# A minibinder against methylated-DNA--protein-cysteine methyltransferase

The starting design is a 64-residue minibinder with a short strand and two helices, lying against a methylated-DNA--protein-cysteine methyltransferase from Bacteroidales. All structures and binding outcomes here are computed predictions, not measurements.

Target sequence: MIYNAYMQSPVGWIWLQATDTHLCRANQVATPGKVTERDGSSPVLRNAIVQLEEYFAGKRTGFDLPLQQDGTSFQQKVWSELLRIPYGTTITYAELASRSGNPKACRAAGSANGRNNIFIIVPCHRVIQSSGKTGGYAYGTDMKQFLLDLEKAVAAE

Starting binder: MRARLFYLFSEGDLDEYPPEIVEDMHDVAKRLLRRNRSSSSFSLIRRWAREVEEDLKRFRELRR

Folding the sequences together gives this model.
Amino acid sequence: MIYNAYMQSPVGWIWLQATDTHLCRANQVATPGKVTERDGSSPVLRNAIVQLEEYFAGKRTGFDLPLQQDGTSFQQKVWSELLRIPYGTTITYAELASRSGNPKACRAAGSANGRNNIFIIVPCHRVIQSSGKTGGYAYGTDMKQFLLDLEKAVAAE
Amino acid sequence: MRARLFYLFSEGDLDEYPPEIVEDMHDVAKRLLRRNRSSSSFSLIRRWAREVEEDLKRFRELRR
Repeated sequence: MIYNAYMQSPVGWIWLQATDTHLCRANQVATPGKVTERDGSSPVLRNAIVQLEEYFAGKRTGFDLPLQQDGTSFQQKVWSELLRIPYGTTITYAELASRSGNPKACRAAGSANGRNNIFIIVPCHRVIQSSGKTGGYAYGTDMKQFLLDLEKAVAAE
Repeated sequence: MRARLFYLFSEGDLDEYPPEIVEDMHDVAKRLLRRNRSSSSFSLIRRWAREVEEDLKRFRELRR
């Protein structure tokens, strides 16, 4: 069974998608889609919405949600390593590649980071260029910078 | 901007957004405004801060 929800946020509409047991998508979309009454019964989506609200309110620095994404074993390792990046901090694409088991695969690690379908919760925004520049983001560099600015402001308190 | 939009699409009743979380968002938005005037995210921050302040005004009016 697949469930869908749409929530408004500082970064626009977020499309949330879950199975009966796991959250599998959190993407920015331009407009909300249709939902049904059945979608409103998903405890996974309800929990994800609450935790994202707490995140934007500065009251949550980590997520406690069952996550599942399909991908190659290397992609799975990259996404797993993203979850280990502490709130309010960043690492480089080279460091992500190293942590993911292949320090020479910086471009492949960056590609896997960009293919993350569960944004914010799997913190692909916390990976930046070695120069200190933000780098690319699937939803635009302004949104990536917003998430980084939010986390720094909350962490400074 | 709120979980209650989820209910609107599911045809459920509108729930009041909890005042505490909106006040917390307002505090975060104000901190972002002060700290990030030259950031590429500043226009997003300004829009969000305005929306949160409008939500707070609506909650206070509804509780009268």

The binder's strand places Phe9 against the target's Trp13, Pro32 and Val35. Its first helix runs from the target's Glu53 and Ala57 across to Leu150 and Ala153, and its second covers the target's Phe146 and Pro10.

Each step makes several replacements in the template, the best design so far. A variant becomes the template only if its predicted binding is better.

## Step 1: L32H, R35Y, S40A

The binder's Leu32 rests on the target's Phe146, Asp149 and Leu150, Arg35 lies against the target's Ala153, and Ser40 grazes its Asp142 and Gln145. The predicted verdict is much weaker binding, with no reliable placement of the binder. Polar histidine may suit leucine's largely hydrophobic site poorly, though any of the three could be responsible.

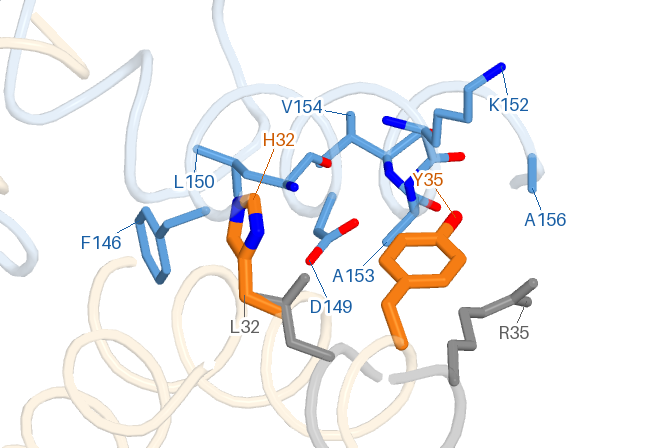
L32H and R35Y overlaid on the template's pose near the target's Phe146, Leu150 and Ala153, with old side chains gray, new ones orange and target residues blue. Throughout, dashed lines are the polar contacts of just the one model drawn; a bond that most other predictions lack is treated as absent in the text.

## Step 2: R2L, R31D, L44Y

The binder's Arg2 brushes the target's Gln8, Arg31 forms a salt bridge with the target's Glu157, and Leu44 meets its Asp142 and Phe146. When these replacements enter the template, predicted binding declines sharply and the pose becomes uncertain. Aspartate could repel the target's Glu157, and tyrosine may be too bulky for leucine's place.

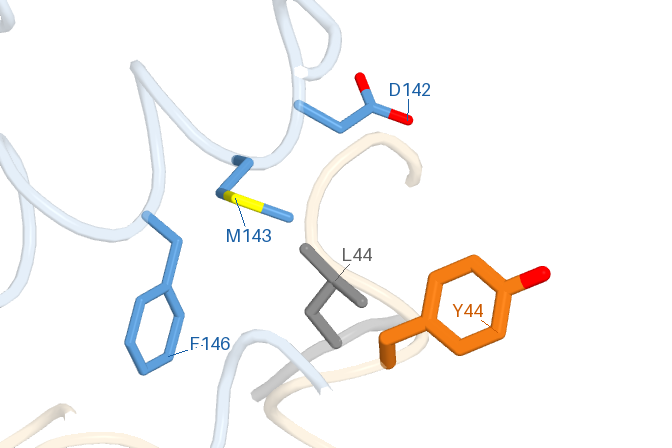
L44Y overlaid on the template's pose beside the target's Asp142, Met143 and Phe146.

## Step 3: M1L, N36R

The binder's Met1 touches the target's Gln8 and makes a backbone hydrogen bond to it, while Asn36 lies against the target's Asp149. These replacements are expected to leave the binder holding less tightly. Arg36 gains a salt bridge with the target's Asp149, but Leu1 disengages and packing thins at the target's Val35, Glu54 and Ala57. The new charge pair apparently cannot compensate.

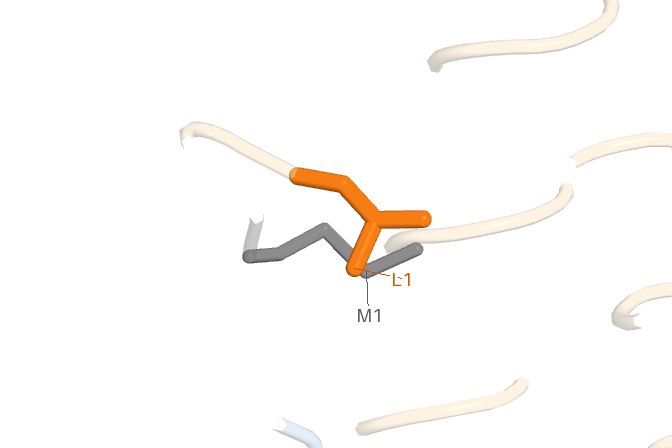
M1L, with the old binder overlaid on the new pose and no target residue close enough to draw.

## Step 4: L5D, I45M

The binder's Leu5 has no stable contact, and Ile45 sits on the target's Phe146. The model predicts greatly impaired binding. Asp5 also makes no lasting contact, while Met45 keeps the target's Phe146 and reaches its Asp149. These contacts do not explain the drop.

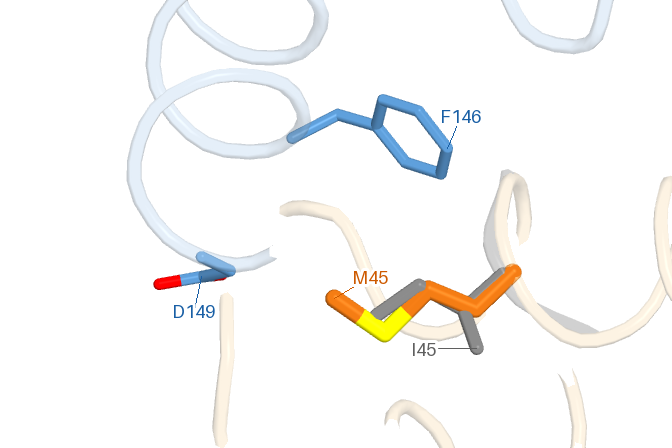
I45M beside the target's Phe146 and Asp149.

## Step 5: M1R, D24R, W48F

The binder's Met1 contacts the target's Gln8, Asp24 meets the target's Ala57 and Lys59, and Trp48 spans its Pro10, Phe56 and Phe146. The prediction is weaker binding than the template's. Arg1 disengages, Arg24 hydrogen-bonds to the backbone of the target's Gly58 while staying beside Lys59, and Phe48 no longer reaches the target's Phe56. Lost packing or neighboring positive charges could each contribute.

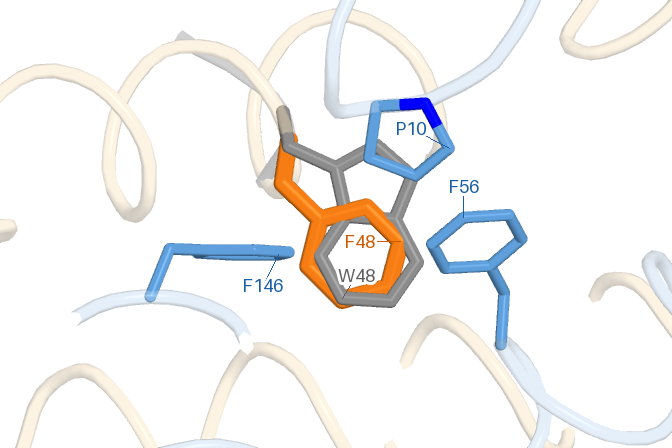
W48F among the target's Pro10, Phe56 and Phe146.

## Step 6: L5F, Y7V, F9D

The binder's Leu5 has no stable contact, Tyr7 grazes the target's Arg46, and Phe9 lies against its Trp13, Pro32 and Val35. With these replacements, predicted binding improves, and this variant becomes the template.

Phe5 now covers the target's Ser9 and Pro10, Val7 meets its Ile49, and Asp9 only brushes its Val35. The binder's Phe6 takes over the target's Trp13, and backbone hydrogen bonds join binder Phe6 to target Gln8 and binder Leu8 to target Tyr6. The binder's strand appears to pair with the target's, as in a shared sheet. That plausibly explains the gain, though no single replacement can be credited.

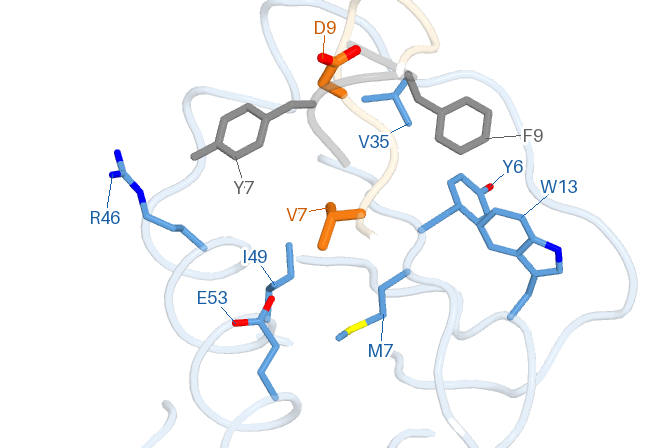
F9D and Y7V near the target's Trp13, Val35, Arg46 and Ile49.

## Step 7: F6I, V7L, S10L

The binder's Phe6 lies against the target's Gln8 and Trp13, Val7 against its Ile49, and Ser10 against its Thr36 and Glu37. The variant is predicted to bind less tightly. Ile6 keeps the target's Trp13 but switches its backbone bond to the target's Tyr6, displacing the binder's Leu8 as partner. Leu7 makes only glancing contacts, and Leu10 disengages. The strand seems to have slipped out of register.

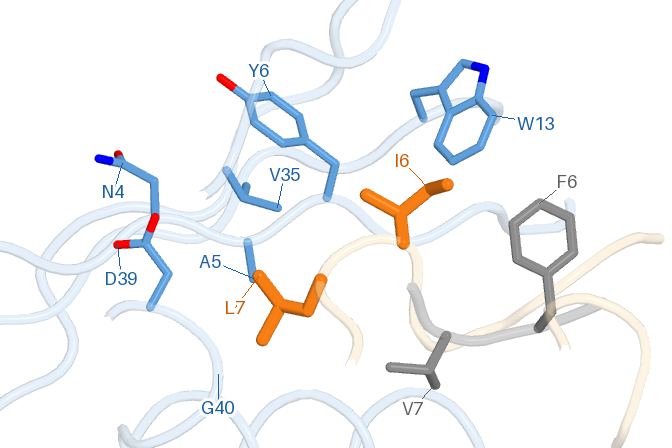
F6I and V7L near the target's Tyr6, Trp13 and Val35, with the old binder overlaid on the new pose.

## Step 8: R4P, W48F

The binder's Arg4 skims the target's Gln8, and Trp48 now touches its Pro10, Phe146 and Leu150. The model predicts essentially unaltered binding, so neither replacement is kept. Pro4 stays peripheral, and Phe48 gives up the target's Leu150. The binder's Val28 picks up that leucine and Met25 reaches the target's Pro10, perhaps compensating for the smaller ring.

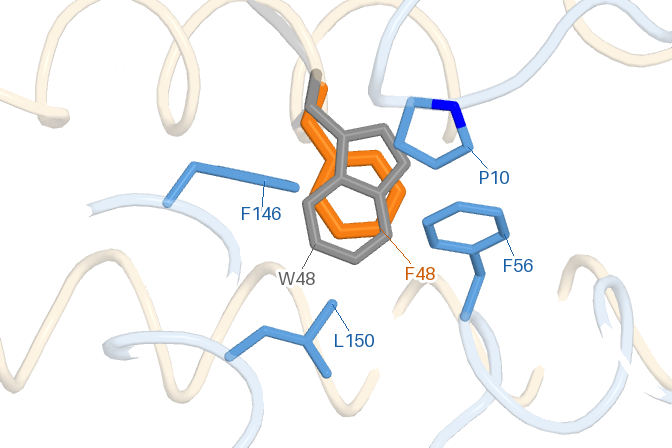
W48F near the target's Pro10, Phe56, Phe146 and Leu150.

## Step 9: L44I, W48F

The binder's Leu44 rests on the target's Phe146, and Trp48 on its Pro10, Phe146 and Leu150. The predicted verdict is improved binding, and both replacements enter the template. Ile44 adds the target's Asp142, Phe48 keeps its Pro10 and Phe146, and the binder's Met25 again reaches that proline. Since W48F gave no gain in steps 5 and 8, isoleucine's branched shape may help, alone or together with the smaller ring.

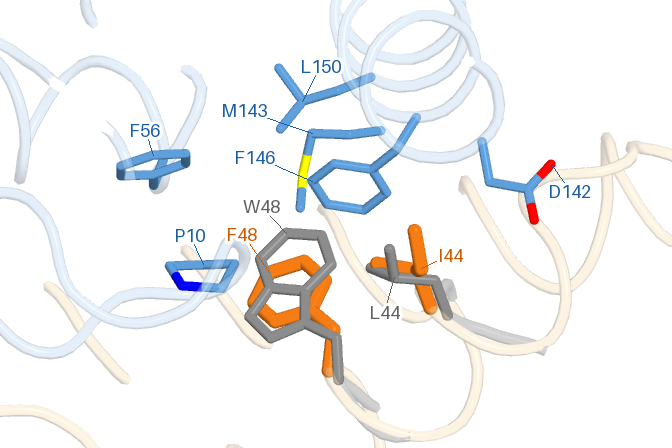
W48F and L44I near the target's Pro10, Asp142 and Phe146.

## Step 10: F6S, S10A, S40E

The binder's Phe6 touches the target's Gln8 and Trp13, Ser10 meets its Thr36 and Glu37, and Ser40 hydrogen-bonds to its Asp142. When these replacements are introduced, predicted binding holds steady. Ser6 loses the target's Trp13 but keeps the backbone bond to Gln8 and adds a side-chain bond there. Ala10 retains serine's contacts, and Glu40 bonds to the target's Thr141 and Asp142 backbone. Strand pairing may matter more than the ring at binder position 6.

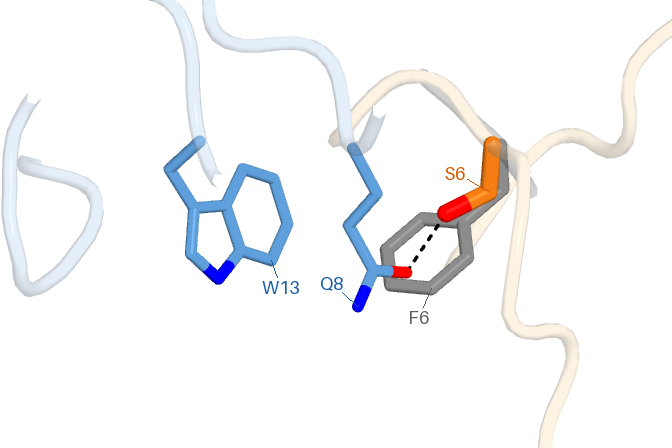
F6S beside the target's Gln8 and Trp13.

## Step 11: R4Y, F5D, I21F

The binder's Arg4 skims the target's Gln8, Phe5 covers its Ser9 and Pro10, and Ile21 sits among its Glu53, Glu54 and Ala57. This variant is expected to bind far less tightly, and it has no dependable pose. Aspartate, also present at binder position 5 in step 4, cannot supply a ring's nonpolar surface, and Phe21 may crowd the target's helix.

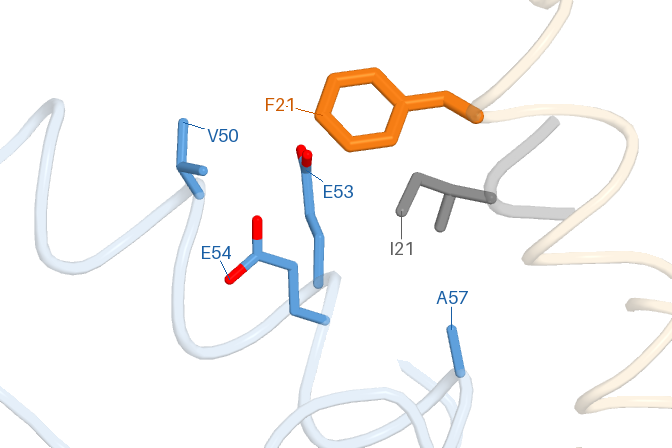
I21F overlaid on the template's pose near the target's Glu53, Glu54 and Ala57.

## Step 12: R4P, L8I

The binder's Arg4 skims the target's Gln8, while Leu8 pairs with the backbone of the target's Tyr6 and touches its Pro32. The model predicts severely impaired binding. Pro4 remains peripheral, and Ile8 keeps the backbone bond but trades the target's Pro32 for Trp13. The binder's Ser10 loses the target's Thr36. R4P appeared tolerated in step 8, making L8I the likelier cause, though these modest shifts hardly explain so large a drop.

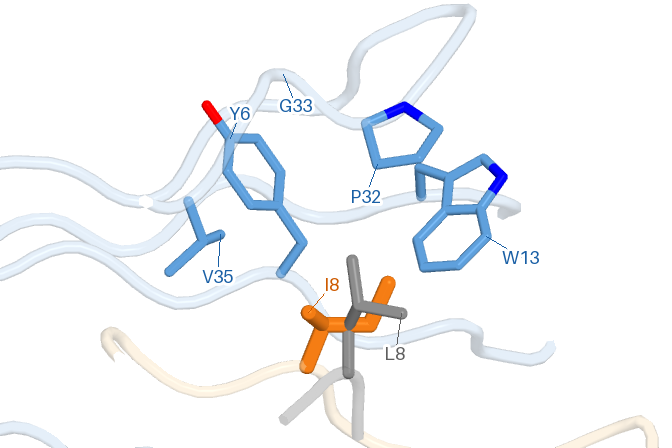
L8I near the target's Tyr6, Trp13 and Pro32.

## Step 13: F6V, L32K

The binder's Phe6 touches the target's Gln8 and Trp13, and Leu32 lies against its Asp149, Leu150 and Ala153. The prediction is much weaker binding, with no trustworthy pose. As in step 1, a polar residue replaces Leu32, suggesting that this site prefers a hydrophobic one. Val6 may contribute too, since similarly branched isoleucine accompanied a decline in step 7.

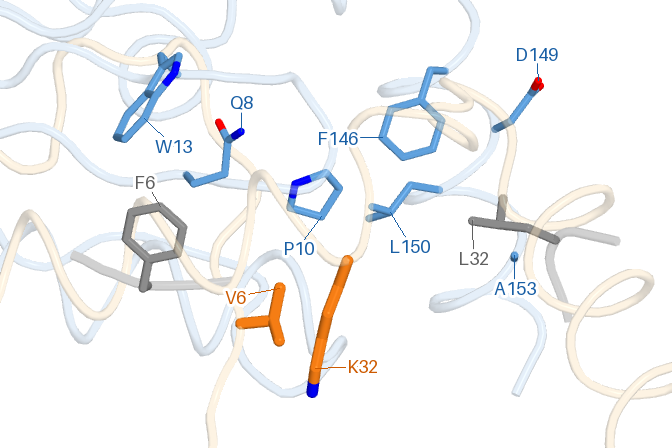
F6V and L32K overlaid on the template's pose near the target's Gln8, Trp13, Asp149 and Leu150.

## Step 14: V7G, I21L, D24W

The binder's Val7 meets the target's Ile49, Ile21 its Glu53, Glu54 and Ala57, and Asp24 its Ala57 and Lys59. With these replacements, predicted binding falls steeply and the binder cannot be placed reliably. Glycine removes a side chain and may loosen the strand, while Leu21 and Trp24 could fit poorly around the target's Ala57.

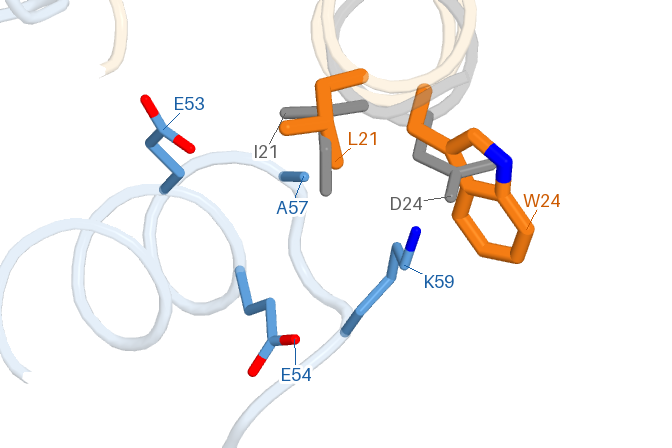
I21L and D24W near the target's Glu53, Glu54, Ala57 and Lys59.

## Step 15: S10A, D24A, S40L

The binder's Ser10 touches the target's Thr36 and Glu37, Asp24 meets its Ala57 and Lys59, and Ser40 hydrogen-bonds to its Asp142. The variant is predicted to bind about as tightly as the template, which stays. Both alanines preserve the old contacts, and Leu40 trades the hydrogen bond for packing against the target's Thr141, Asp142 and Gln145. None of the original polar groups appears essential.

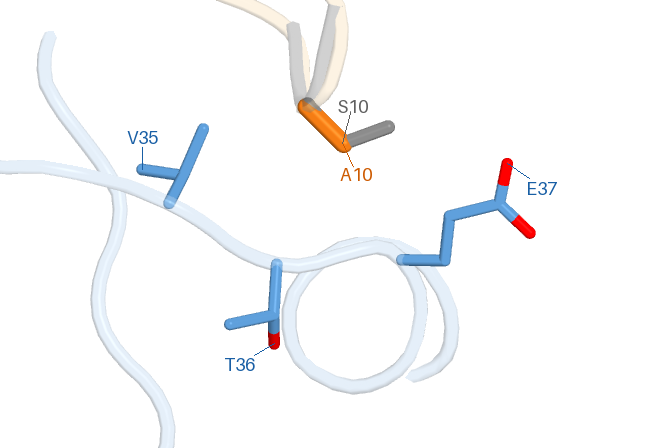
S10A beside the target's Val35, Thr36 and Glu37.

## Step 16: S10A, S40L, F48H

The binder's Ser10 touches the target's Thr36 and Glu37, Ser40 bonds to its Asp142, and Phe48 lies against its Pro10 and Phe146. The model predicts greatly impaired binding and finds no convincing pose. Both serine replacements were tolerated in step 15, which points to F48H. Histidine's smaller, polar ring probably suits this hydrophobic site poorly.

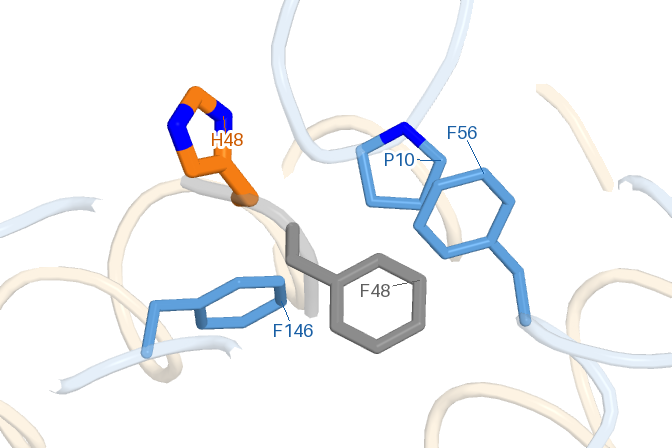
F48H overlaid on the template's pose among the target's Pro10, Phe56 and Phe146.

## Step 17: I21V, S40D, F48L

The binder's Ile21 contacts the target's Glu53, Glu54 and Ala57, Ser40 its Asp142, and Phe48 its Pro10 and Phe146. The predicted verdict is far weaker binding, with an uncertain pose. Val21 and Leu48 both offer less packing surface, which may leave gaps. Asp40 could also contribute, although glutamate's negative charge was tolerated there.

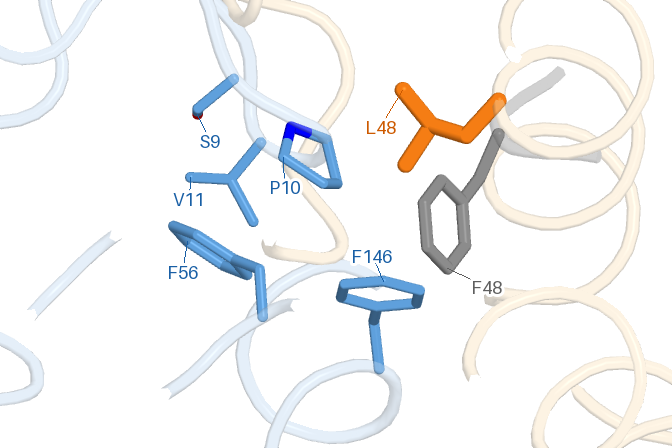
F48L overlaid on the template's pose near the target's Pro10, Phe56 and Phe146.

## Step 18: F5H, V7L, I45V

The binder's Phe5 covers the target's Ser9 and Pro10, Val7 meets its Ile49, and Ile45 sits on its Phe146. When these replacements enter the template, predicted binding declines. Val45 keeps its contact, but His5 moves to the target's Ile49, Leu7 disengages, and the binder's Phe6 and Leu8 lose their backbone bonds to the target. V7L also accompanied disturbed pairing in step 7, so valine may hold the strand in place better.

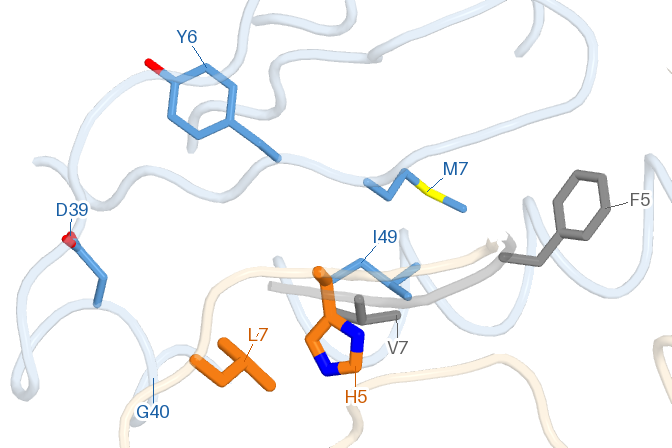
F5H and V7L near the target's Tyr6, Met7 and Ile49, with the old binder overlaid on the new pose.

## Step 19: S40E, S43R

The binder's Ser40 hydrogen-bonds to the target's Asp142, and Ser43 has no stable contact. These replacements are expected to leave binding about as tight, and neither is kept. Glu40 bonds to the target's Thr141 and Asp142 backbone, while Arg43 stays clear. One polar contact seems simply to substitute for another.

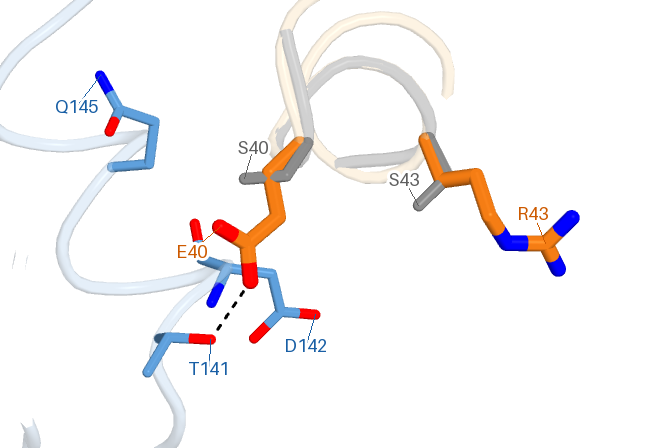
S40E and S43R near the target's Thr141, Asp142 and Gln145.

## What this target wants from a binder

The best design is the template from step 9, carrying L5F, Y7V, F9D, L44I and W48F. Its interface is modelled with confidence, and its predicted binding is far better than the starting design's.

Final binder: MRARFFVLDSEGDLDEYPPEIVEDMHDVAKRLLRRNRSSSSFSIIRRFAREVEEDLKRFRELRR

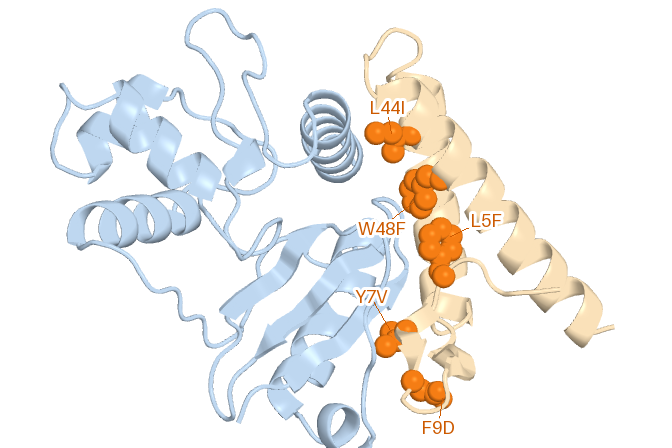
The final complex, with the target pale blue, the binder pale orange and side chains that differ from the start shown as orange spheres.

The predictions favor a binder strand paired with the target's Tyr6 and Gln8. The preferred side chains are phenylalanine at binder position 5 over the target's Pro10, valine at 7 against its Ile49, and leucine at 8 against its Pro32. Binder position 6 accepts phenylalanine or serine, both seen with the pairing intact.

On the helices, the predictions favor closely fitted hydrophobic groups: the binder's Ile21 beside the target's Ala57, Leu32 against its Leu150, and Ile44 and Ile45 on its Phe146. Binder position 48 appears to need a nonpolar aromatic ring spanning the target's Pro10 and Phe146. There is more freedom at the margins, with alanine tolerated at binder positions 10 and 24, and glutamate or leucine at 40.

Because replacements came in groups, the cautions are inferences. The predictions argue against polar residues at binder positions 5, 32 and 48, reshaping Ile21 or Leu8, and changes that shift the strand's register. An added salt bridge or hydrogen bond at the margin does not appear to make up for lost packing.